Side-chain substitutions in a minibinder against a Gluconobacter japonicus cupin domain-containing protein

Target sequence: MSLRYGIFTLLFAPGLAAAQVVHPEHVPAMYPAPGSTLQEFVGIGSVLLSTHQSIALFTLAPGTAYPESYNKASEEIYLIHSGKGMVWLGDDKSSVQAGDIVRISPRLRHHIAAAEDSSLTFYAISAPPFTANDYVQTQRH

Starting binder, 84 residues: GLEEVEKAQQRFGKAIAEVIRKNPNKDELRKILEDMKKVVEEGKKEVEKMEPDSEEAEKLKQALESLELMYSGVSEYTSELPNS

Computed backbone of the complex, before any changes:
Amino acid sequence: MSLRYGIFTLLFAPGLAAAQVVHPEHVPAMYPAPGSTLQEFVGIGSVLLSTHQSIALFTLAPGTAYPESYNKASEEIYLIHSGKGMVWLGDDKSSVQAGDIVRISPRLRHHIAAAEDSSLTFYAISAPPFTANDYVQTQRH
Amino acid sequence: GLEEVEKAQQRFGKAIAEVIRKNPNKDELRKILEDMKKVVEEGKKEVEKMEPDSEEAEKLKQALESLELMYSGVSEYTSELPNS
């Protein structure tokens, strides 16, 4: 009763700023690439609407590399939450671990991979917000 | 069920993003909001028929909470748009 009642109450809250707290475990995961999960929290078309930035959480299974890409306009930040892996910024390779911060300039080819013996979980923050039209996956070898 | 709510959330997110990208439109967003409300209402009825506190019911409730957050934010954004 109380939980169902709480859900109903949120939909009918008056013009006061409703609690805009998302619990990550309540957000359905998406599966954008093999061995990876994605949860979109903030942005255009996300659980919490924002036209200023986007925030998503990626998890890569051990040994998984996410496809290379770049953003036409958005700057992207990876905030490494847990685990360890490698990031490529253009041709430059760097190890990453929990607590590390990676900045990705607009139009910079980049990709990231979990270590063979560790998963890698990181927030991806984009400003302006992520959009499909801004995102370019590269398969060039 | 849960899969249907998850798929609906992705569909609504894409639709909302397309409307805002082209030209934010109060009427188009209101139509999406009406469809979201129906999905939430149907999902809540489904939860009422499930075993209380079951894993299945809890996961569906969680997915519906996420959709309700999306609804609330889009509704507020829409209310601030000029009338079309």
């Amino acid at each position: 009763m109380s939980l169902r009642y709480g859900i109903f109450t949120l939909l009918f809250a008056p013009g006061l700023a409703a609690a805009q707290v998302v619990h990550p475990e309540h957000v359905p995961a998406m599966y954008p690439a093999p061995g990876s999960t994605l949860q979109e929290f903030v942005g255009i078309g996300s659980v919490l609407l924002s036209t200023h930035q986007s925030i998503a959480l990626f998890t890569l299974a051990p040994g998984t590399a996410y496809p290379e890409s770049y953003n036409k306009a958005s700057e992207e930040i990876y905030l490494i939450h847990s685990g360890k892996g490698m990031v490529w910024l253009g041709d430059d390779k760097s190890s990453v671990q929990a607590g590390d911060i990676v900045r990705i300039s607009p139009r910079l080819r980049h990709h990231i991979a979990a270590a063979e013996d560790s998963s890698l979980t990181f927030y991806a923050i984009s400003a302006p917000p992520f959009t499909a039209n801004d995102y370019v996956q590269t398969q060039r070898h | 069920g849960l899969e249907e709510v998850e798929k609906a959330q992705q569909r609504f997110g894409k639709a909302i993003a397309e409307v805002i990208r082209k030209n934010p439109n109060k009427d188009e967003l209101r139509k999406i909001l009406e469809d979201m409300k129906k999905v939430v209402e149907e999902g809540k009825k489904e939860v009422e028929k499930m075993e209380p506190d079951s894993e299945e019911a809890e996961k569906l409730k969680q997915a519906l909470e996420s959709l309700e957050l999306m609804y609330s934010g889009v509704s507020e954004y829409t209310s601030e748009l000029p009338n079309s």

The site on the target includes the helical residues Ile7, Phe8, Leu11, Phe12, Leu16 and His26. Target loops supply the rest: Ala19 through His23, Val27, Pro28, Met30, Ile44 through Leu49, and Thr51. Every structure and every effect on binding described here is computed, not measured.

Each round makes substitutions in the incumbent, the best binder so far, and compares the result with it. Residues belong to the binder unless assigned to the target.

1. Does the binder gain or lose affinity with Ala17 to Gly and Leu69 to Ala? It is predicted to lose affinity, so the start remains the incumbent. Ala17, in helix 1, rests on target Ile44, while Leu69, in helix 3, lies against target Val22, Val47 and Leu48. The variant cannot be placed reliably on the target. Both substitutions remove nonpolar surface, and glycine also tends to loosen a helix, so either could be responsible.

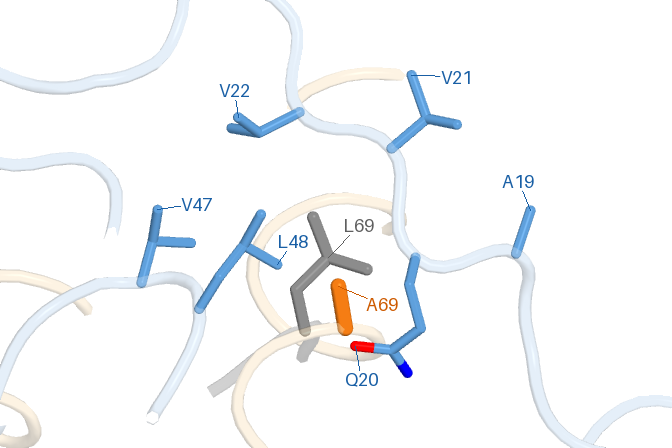
Leu69 to Ala near target Val22, Val47 and Leu48, with the old side chain gray, the new one orange and target residues blue. Only one of the repeated predictions is pictured each time, with dashes for its possible hydrogen bonds; a bond that most other predictions lack is treated as absent in the text.

2. Does Met70 to Phe compromise recognition of the target? Yes, predicted recognition suffers badly, and Met70 stays. This helix 3 residue presses against target Val47, and their backbones share a hydrogen bond. With phenylalanine, no dependable binding arrangement emerges. Both side chains are hydrophobic, which suggests a problem of shape: a rigid ring may not fit where a flexible chain does.

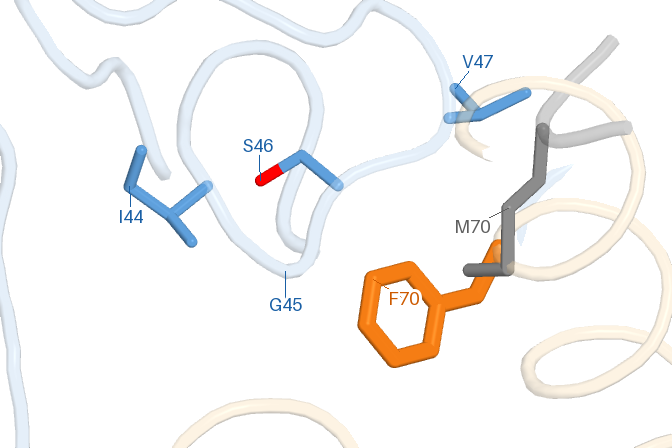
Met70 to Phe beside target Ile44, Gly45, Ser46 and Val47.

3. Does a variant with Ala17 to Trp and Ile20 to Val lose affinity? Yes, computed affinity falls, and the pair is dropped. Both original helix 1 residues touch target Ile44, but the variant's placement is uncertain. Tryptophan may crowd that spot, or the shorter valine may fail to reach it.

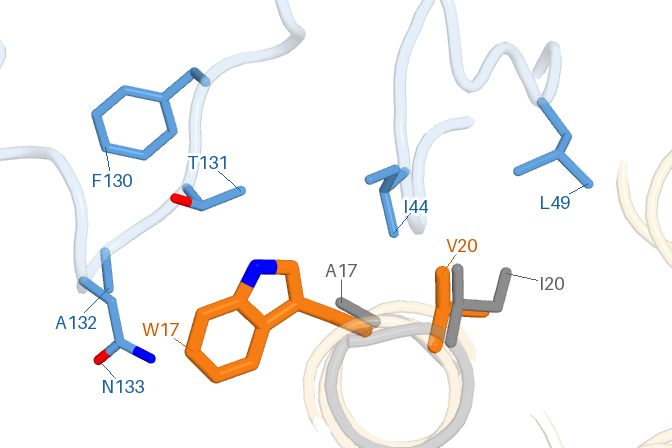
Ala17 to Trp and Ile20 to Val near target Ile44, Leu49 and Phe130 through Asn133.

4. Would Ala17 to Met with Met70 to Leu hurt how the binder sticks? Yes, it is predicted to hurt, and neither is kept. In the incumbent these positions meet target Ile44 and Val47 respectively, whereas the variant has no trustworthy fit. Methionine adds bulk at position 17, and leucine puts a shorter, branched chain at 70. Staying hydrophobic is apparently not enough at one or both positions.

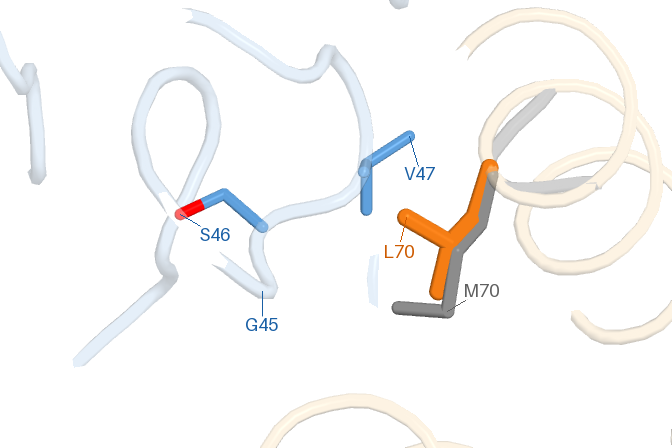
Met70 to Leu, laid onto the earlier design's pose, beside target Gly45, Ser46 and Val47.

5. Could Val47 to Gln, in the binder's helix 2, boost binding? No, predicted binding stays about level, and valine is retained. Neither side chain keeps a consistent contact with the target, which probably explains why a polar amide can stand in for a nonpolar group here.

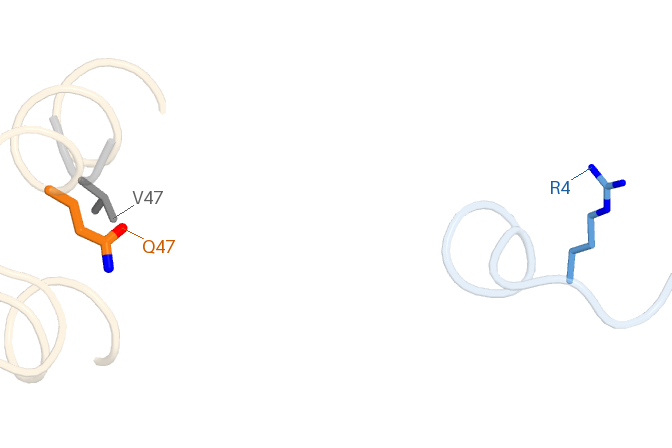
Binder Val47 to Gln, shown with target Arg4.

6. With Gln9 to Met and Met70 to Phe, would the binder hold on more firmly? No, it is expected to hold less firmly, and the incumbent stands. Gln9, in helix 1, only grazes target Pro28 and Val47, while Met70 sits against that same valine. The new complex is too uncertain to read. Phe70 is the likely burden, since it does harm alone in round 2.

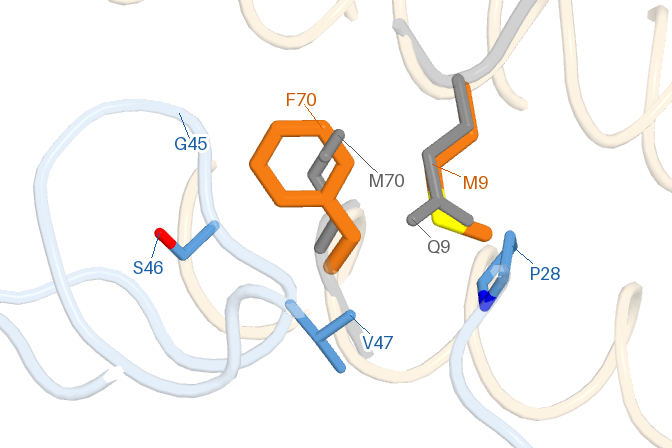
Met70 to Phe and Gln9 to Met near target Pro28 and Gly45 through Val47.

7. Is affinity gained or lost with Glu6 to Asn and Met70 to Phe? It is lost in the prediction, so both are set aside. Glu6, in helix 1, leans on target Pro28, and asparagine is shorter and uncharged. No convincing pose shows what becomes of that contact, and the effect of Asn6 cannot be cleanly separated from the suspected misfit of Phe70 near target Val47.

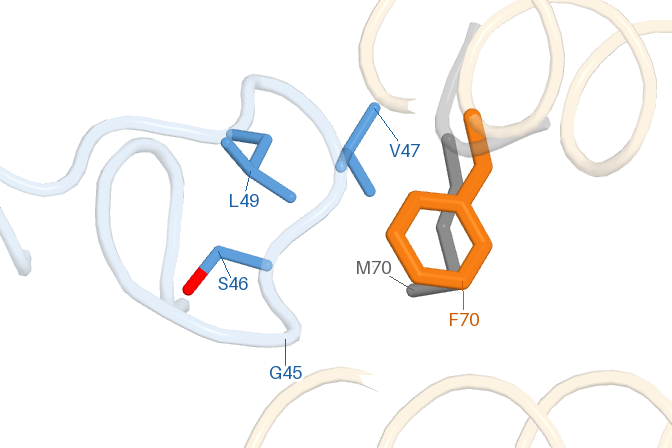
Met70 to Phe with target Gly45, Ser46, Val47 and Leu49.

8. Do Gln62 to Glu and Gly73 to Ala compromise recognition? Yes, modelled recognition declines, and the incumbent is unchanged. In helix 3, Gln62 lies against target His26 and Gly73 brushes target Leu49. The variant has no reliable docking position. The new negative charge may be unwelcome, or the added methyl group may take up space the helix needs to approach the target.

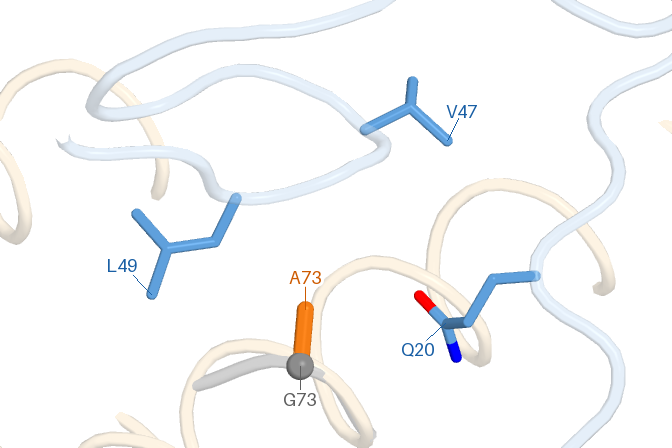
Gly73 to Ala, laid onto the earlier design's pose, near target Gln20, Val47 and Leu49.

9. Does the binder lose affinity with Gln10 to Trp and Lys44 to Ile? No, predicted affinity is roughly preserved, though without a gain neither is adopted. Trp10, in helix 1, rests on target Met30 as glutamine does. In helix 2, Ile44 gives up lysine's faint touch on target Phe8 and Leu11, while elsewhere the binder's Glu68 picks up target Phe8. These small shifts may cancel, or may simply matter little.

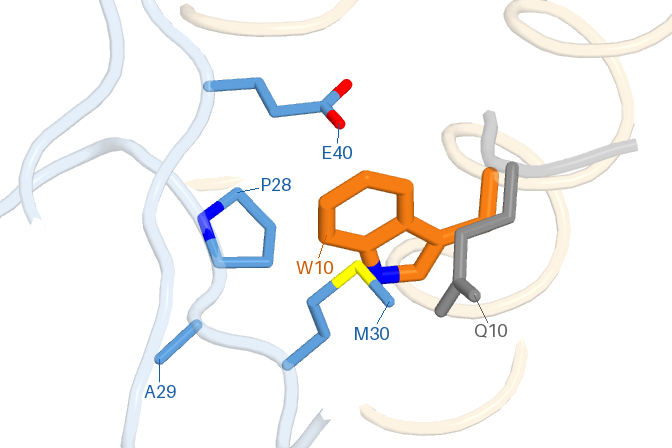
Gln10 to Trp beside target Pro28, Ala29, Met30 and Glu40.

10. Would Glu68 to Tyr with Met70 to Phe hurt the binder's grip? Yes, it is predicted to hurt greatly, and both are discarded. Glu68, in helix 3, lies along target Leu11, and Met70 along target Val47. A tyrosine ring could in principle suit a leucine neighbor, but the variant yields no credible complex, and nothing suggests that it makes up for Phe70.

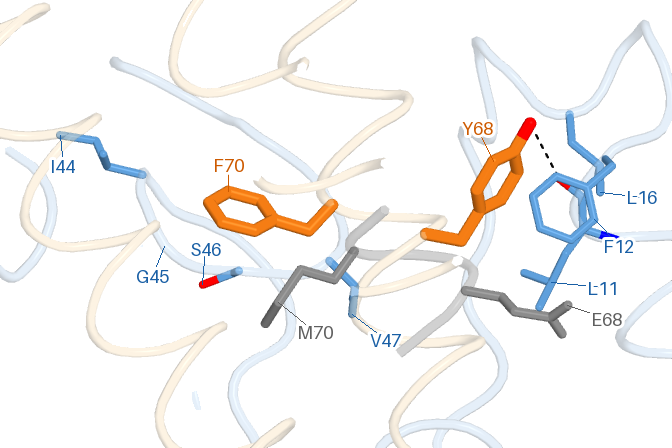
Glu68 to Tyr and Met70 to Phe near target Leu11, Phe12, Leu16 and Ile44 through Val47.

11. Could Lys37 to Val with Gln62 to Tyr strengthen binding? Yes, computed binding improves, and this variant becomes the incumbent. Position 37, in helix 2, has no lasting target contact before or after. Tyr62 takes over glutamine's place against target His26, where an aromatic ring plausibly offers the histidine a broader, flatter partner. This round alone cannot divide the credit.

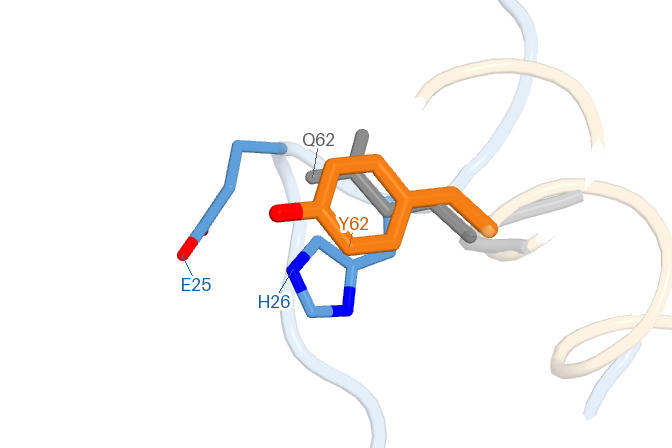
Gln62 to Tyr beside target Glu25 and His26.

12. Given Ile20 to Val and Tyr62 to Glu, would the binder hold the target more firmly? No, far less firmly by prediction, so the incumbent stays. Its Ile20 reaches target Ile44 and Leu49, and its Tyr62 meets target His26. The variant cannot be positioned with confidence. Trimming one side chain and replacing the other's ring with a charge may weaken separate parts of the interface at once.

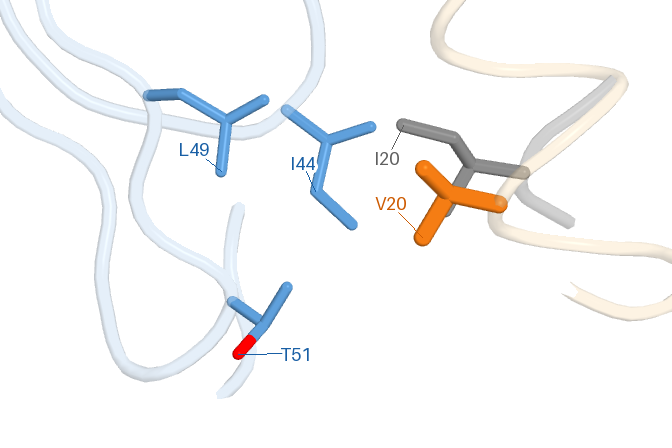
Ile20 to Val near target Ile44, Leu49 and Thr51.

13. Does affinity rise or fall with Arg21 to Lys and Tyr62 to Glu? It is predicted to fall, and neither is carried forward. Arg21, in a loop, rests on target Asn133, which lysine hardly reaches. Glu62 still touches target His26, and the binder's Glu68 gains target Phe12. However, Ser66 loses target Val47, Leu69 loses target Leu48, and Met70 loses its backbone hydrogen bond to target Val47. The cost may therefore lie in a loosening along helix 3, beyond the substituted positions.

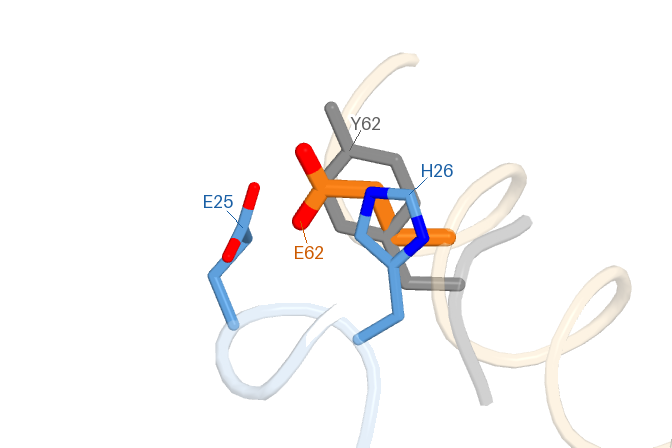
Tyr62 to Glu beside target Glu25 and His26.

14. Is recognition compromised by Tyr62 to Glu with Gly73 to Ala? Yes, predicted recognition drops sharply, and the pair is rejected. The substitutions remove the ring lying on target His26 and add bulk where glycine skims target Gln20 and Leu49. No well-defined complex results. The drop exceeds that of round 13, hinting that Ala73 adds a cost, although it is not tested alone.

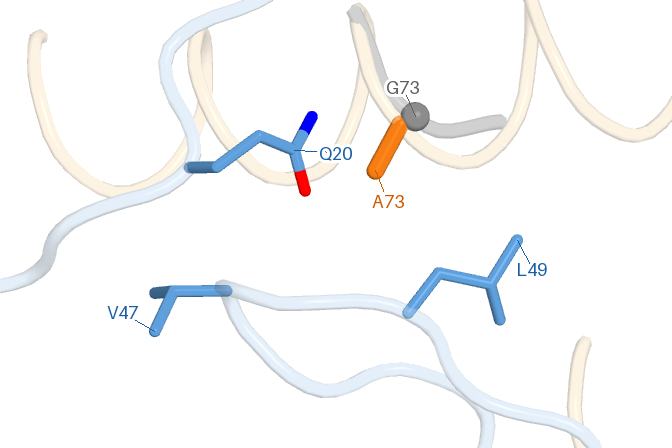
Gly73 to Ala near target Gln20, Val47 and Leu49.

15. Does the Gln9 to Ile variant lose affinity? No, it gains predicted affinity and becomes the incumbent. Glutamine makes only glancing contact with target Pro28 and Val47, whereas isoleucine settles onto that proline. The binder's Glu65 also gains packing against target His26. This lone substitution earns the credit, probably because a hydrocarbon side chain suits the nonpolar proline ring better than an amide does.

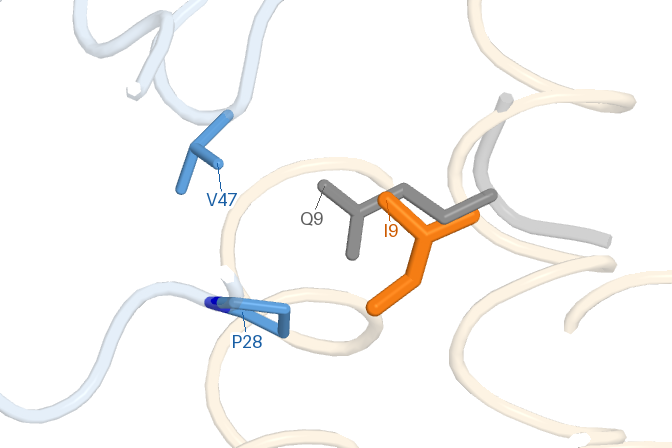
Gln9 to Ile beside target Pro28 and Val47.

16. Would Gln10 to Asp with Leu69 to Phe hurt attachment to the target? Yes, it is expected to hurt, and the incumbent holds. The short, charged Asp10 gives up glutamine's contact with target Met30. Phe69 keeps leucine's partners, target Val22, Val47 and Leu48, but the binder shifts and Glu65 no longer lies against target His26. Lost reach at position 10, extra bulk at 69, or both could explain the result.

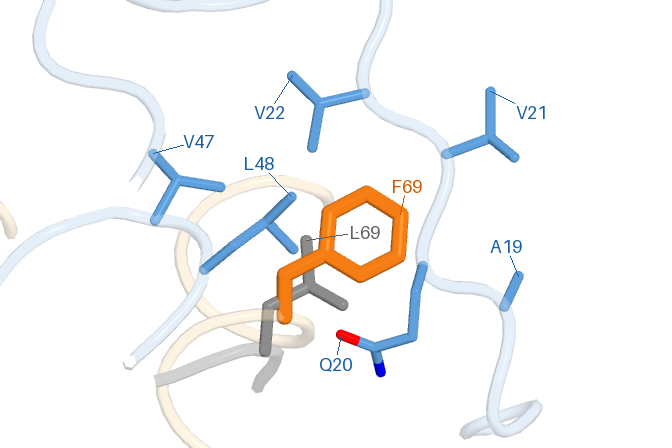
Leu69 to Phe among target Ala19 through Val22, Val47 and Leu48.

17. Could Tyr62 to Ser with Tyr71 to Phe boost binding? No, modelled binding is much reduced, and both tyrosines stay. Ser62 still touches target His26 and adds a hydrogen bond to the backbone of target Glu25. Phe71, in helix 3, loses tyrosine's contact with target Phe12. The binder moves: Ser66 trades its packing on target Val47 for a hydrogen bond to the backbone of target His26, and Leu69 leaves target Leu48. The new hydrogen bonds apparently do not repay the lost packing.

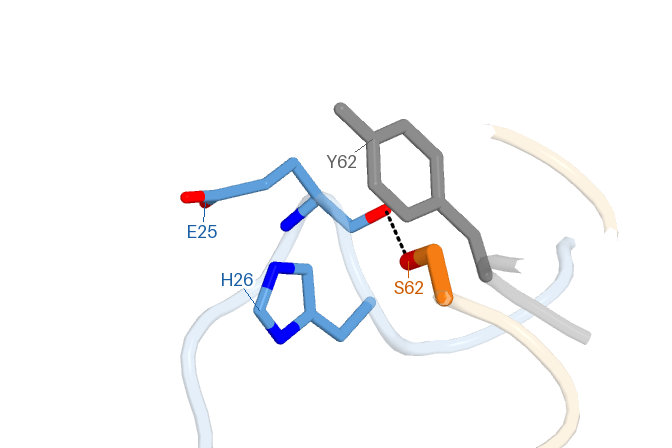
Tyr62 to Ser beside target Glu25 and His26.

18. With Val37 to Lys, would the binder grip more firmly? No, about as firmly as before in the prediction, so Val37 remains. Neither residue engages the target steadily. Because this undoes half of round 11 at no clear cost, it points to Tyr62 as the main source of that gain.

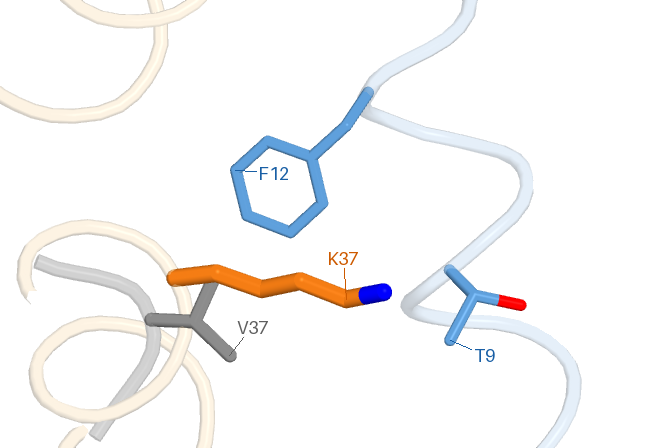
Val37 to Lys, shown with target Thr9 and Phe12.

19. Does the binder gain or lose affinity with Arg21 to Pro and Ser72 to Lys? It is predicted to gain, and the variant becomes the incumbent. Arg21 only brushes target Asn133, while Pro21 sits against target Ile44. In helix 3, Lys72 exchanges serine's hydrogen bond to target Gln20 for light contact with target Leu11, Leu16 and Ala19. The binder repositions, and Val37 now meets target Phe8. Added nonpolar packing may explain the gain, but neither substitution can claim it alone.

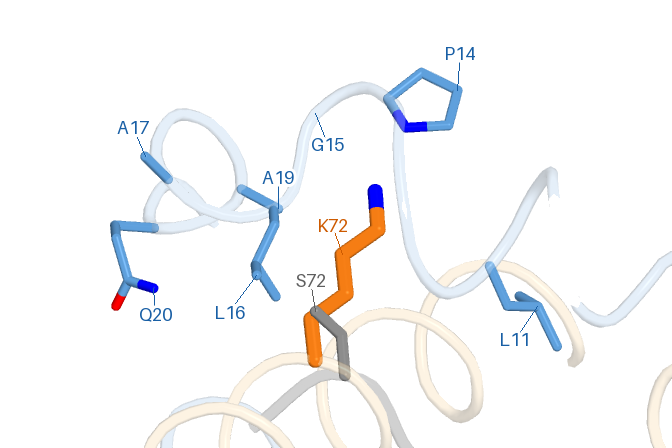
Ser72 to Lys near target Leu11, Leu16, Ala19 and Gln20.

The best design overall comes from round 19 and is predicted to bind far better than the start. It carries Gln9 to Ile, Arg21 to Pro, Lys37 to Val, Gln62 to Tyr and Ser72 to Lys, and its interface is modelled with confidence.

Final sequence: GLEEVEKAIQRFGKAIAEVIPKNPNKDELRKILEDMVKVVEEGKKEVEKMEPDSEEAEKLKYALESLELMYKGVSEYTSELPNS

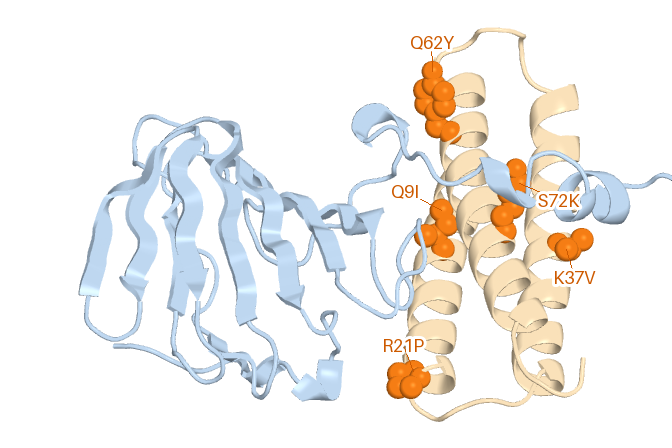
The whole final complex, with the target pale blue, the binder pale orange and the side chains that differ from the start as orange spheres.

Against this target, the predictions favor closely fitted, mostly nonpolar packing from helices 1 and 3. In helix 3, Ser66, Leu69, Met70 and Tyr77 cover target Val47 through Leu49. Leu69 also reaches target Ala19 and Val22, and the flexible Met70 supplies a backbone hydrogen bond. At target His26, the favored arrangement is an aromatic Tyr62 alongside a hydrogen-bonding Glu65.

In helix 1, the predictions favor a hydrophobic Ile9 joining Glu6 on target Pro28, and a side chain at position 10 long enough to reach target Met30, such as glutamine or tryptophan. Ile16, a small Ala17 and Ile20 meet target Gly45, Ile44 and Leu49 respectively. Beyond that helix, Pro21 and Lys72 are favored as a pair, in a pose that brings Val37 onto target Phe8.

The clearest thing to avoid is phenylalanine at position 70. The predictions also disfavor glutamate or serine at 62, alanine at 73, aspartate at 10, valine at 20, leucine at 70, phenylalanine at 71, and resizing Ala17 or Leu69, though each of these cautions rests on paired substitutions.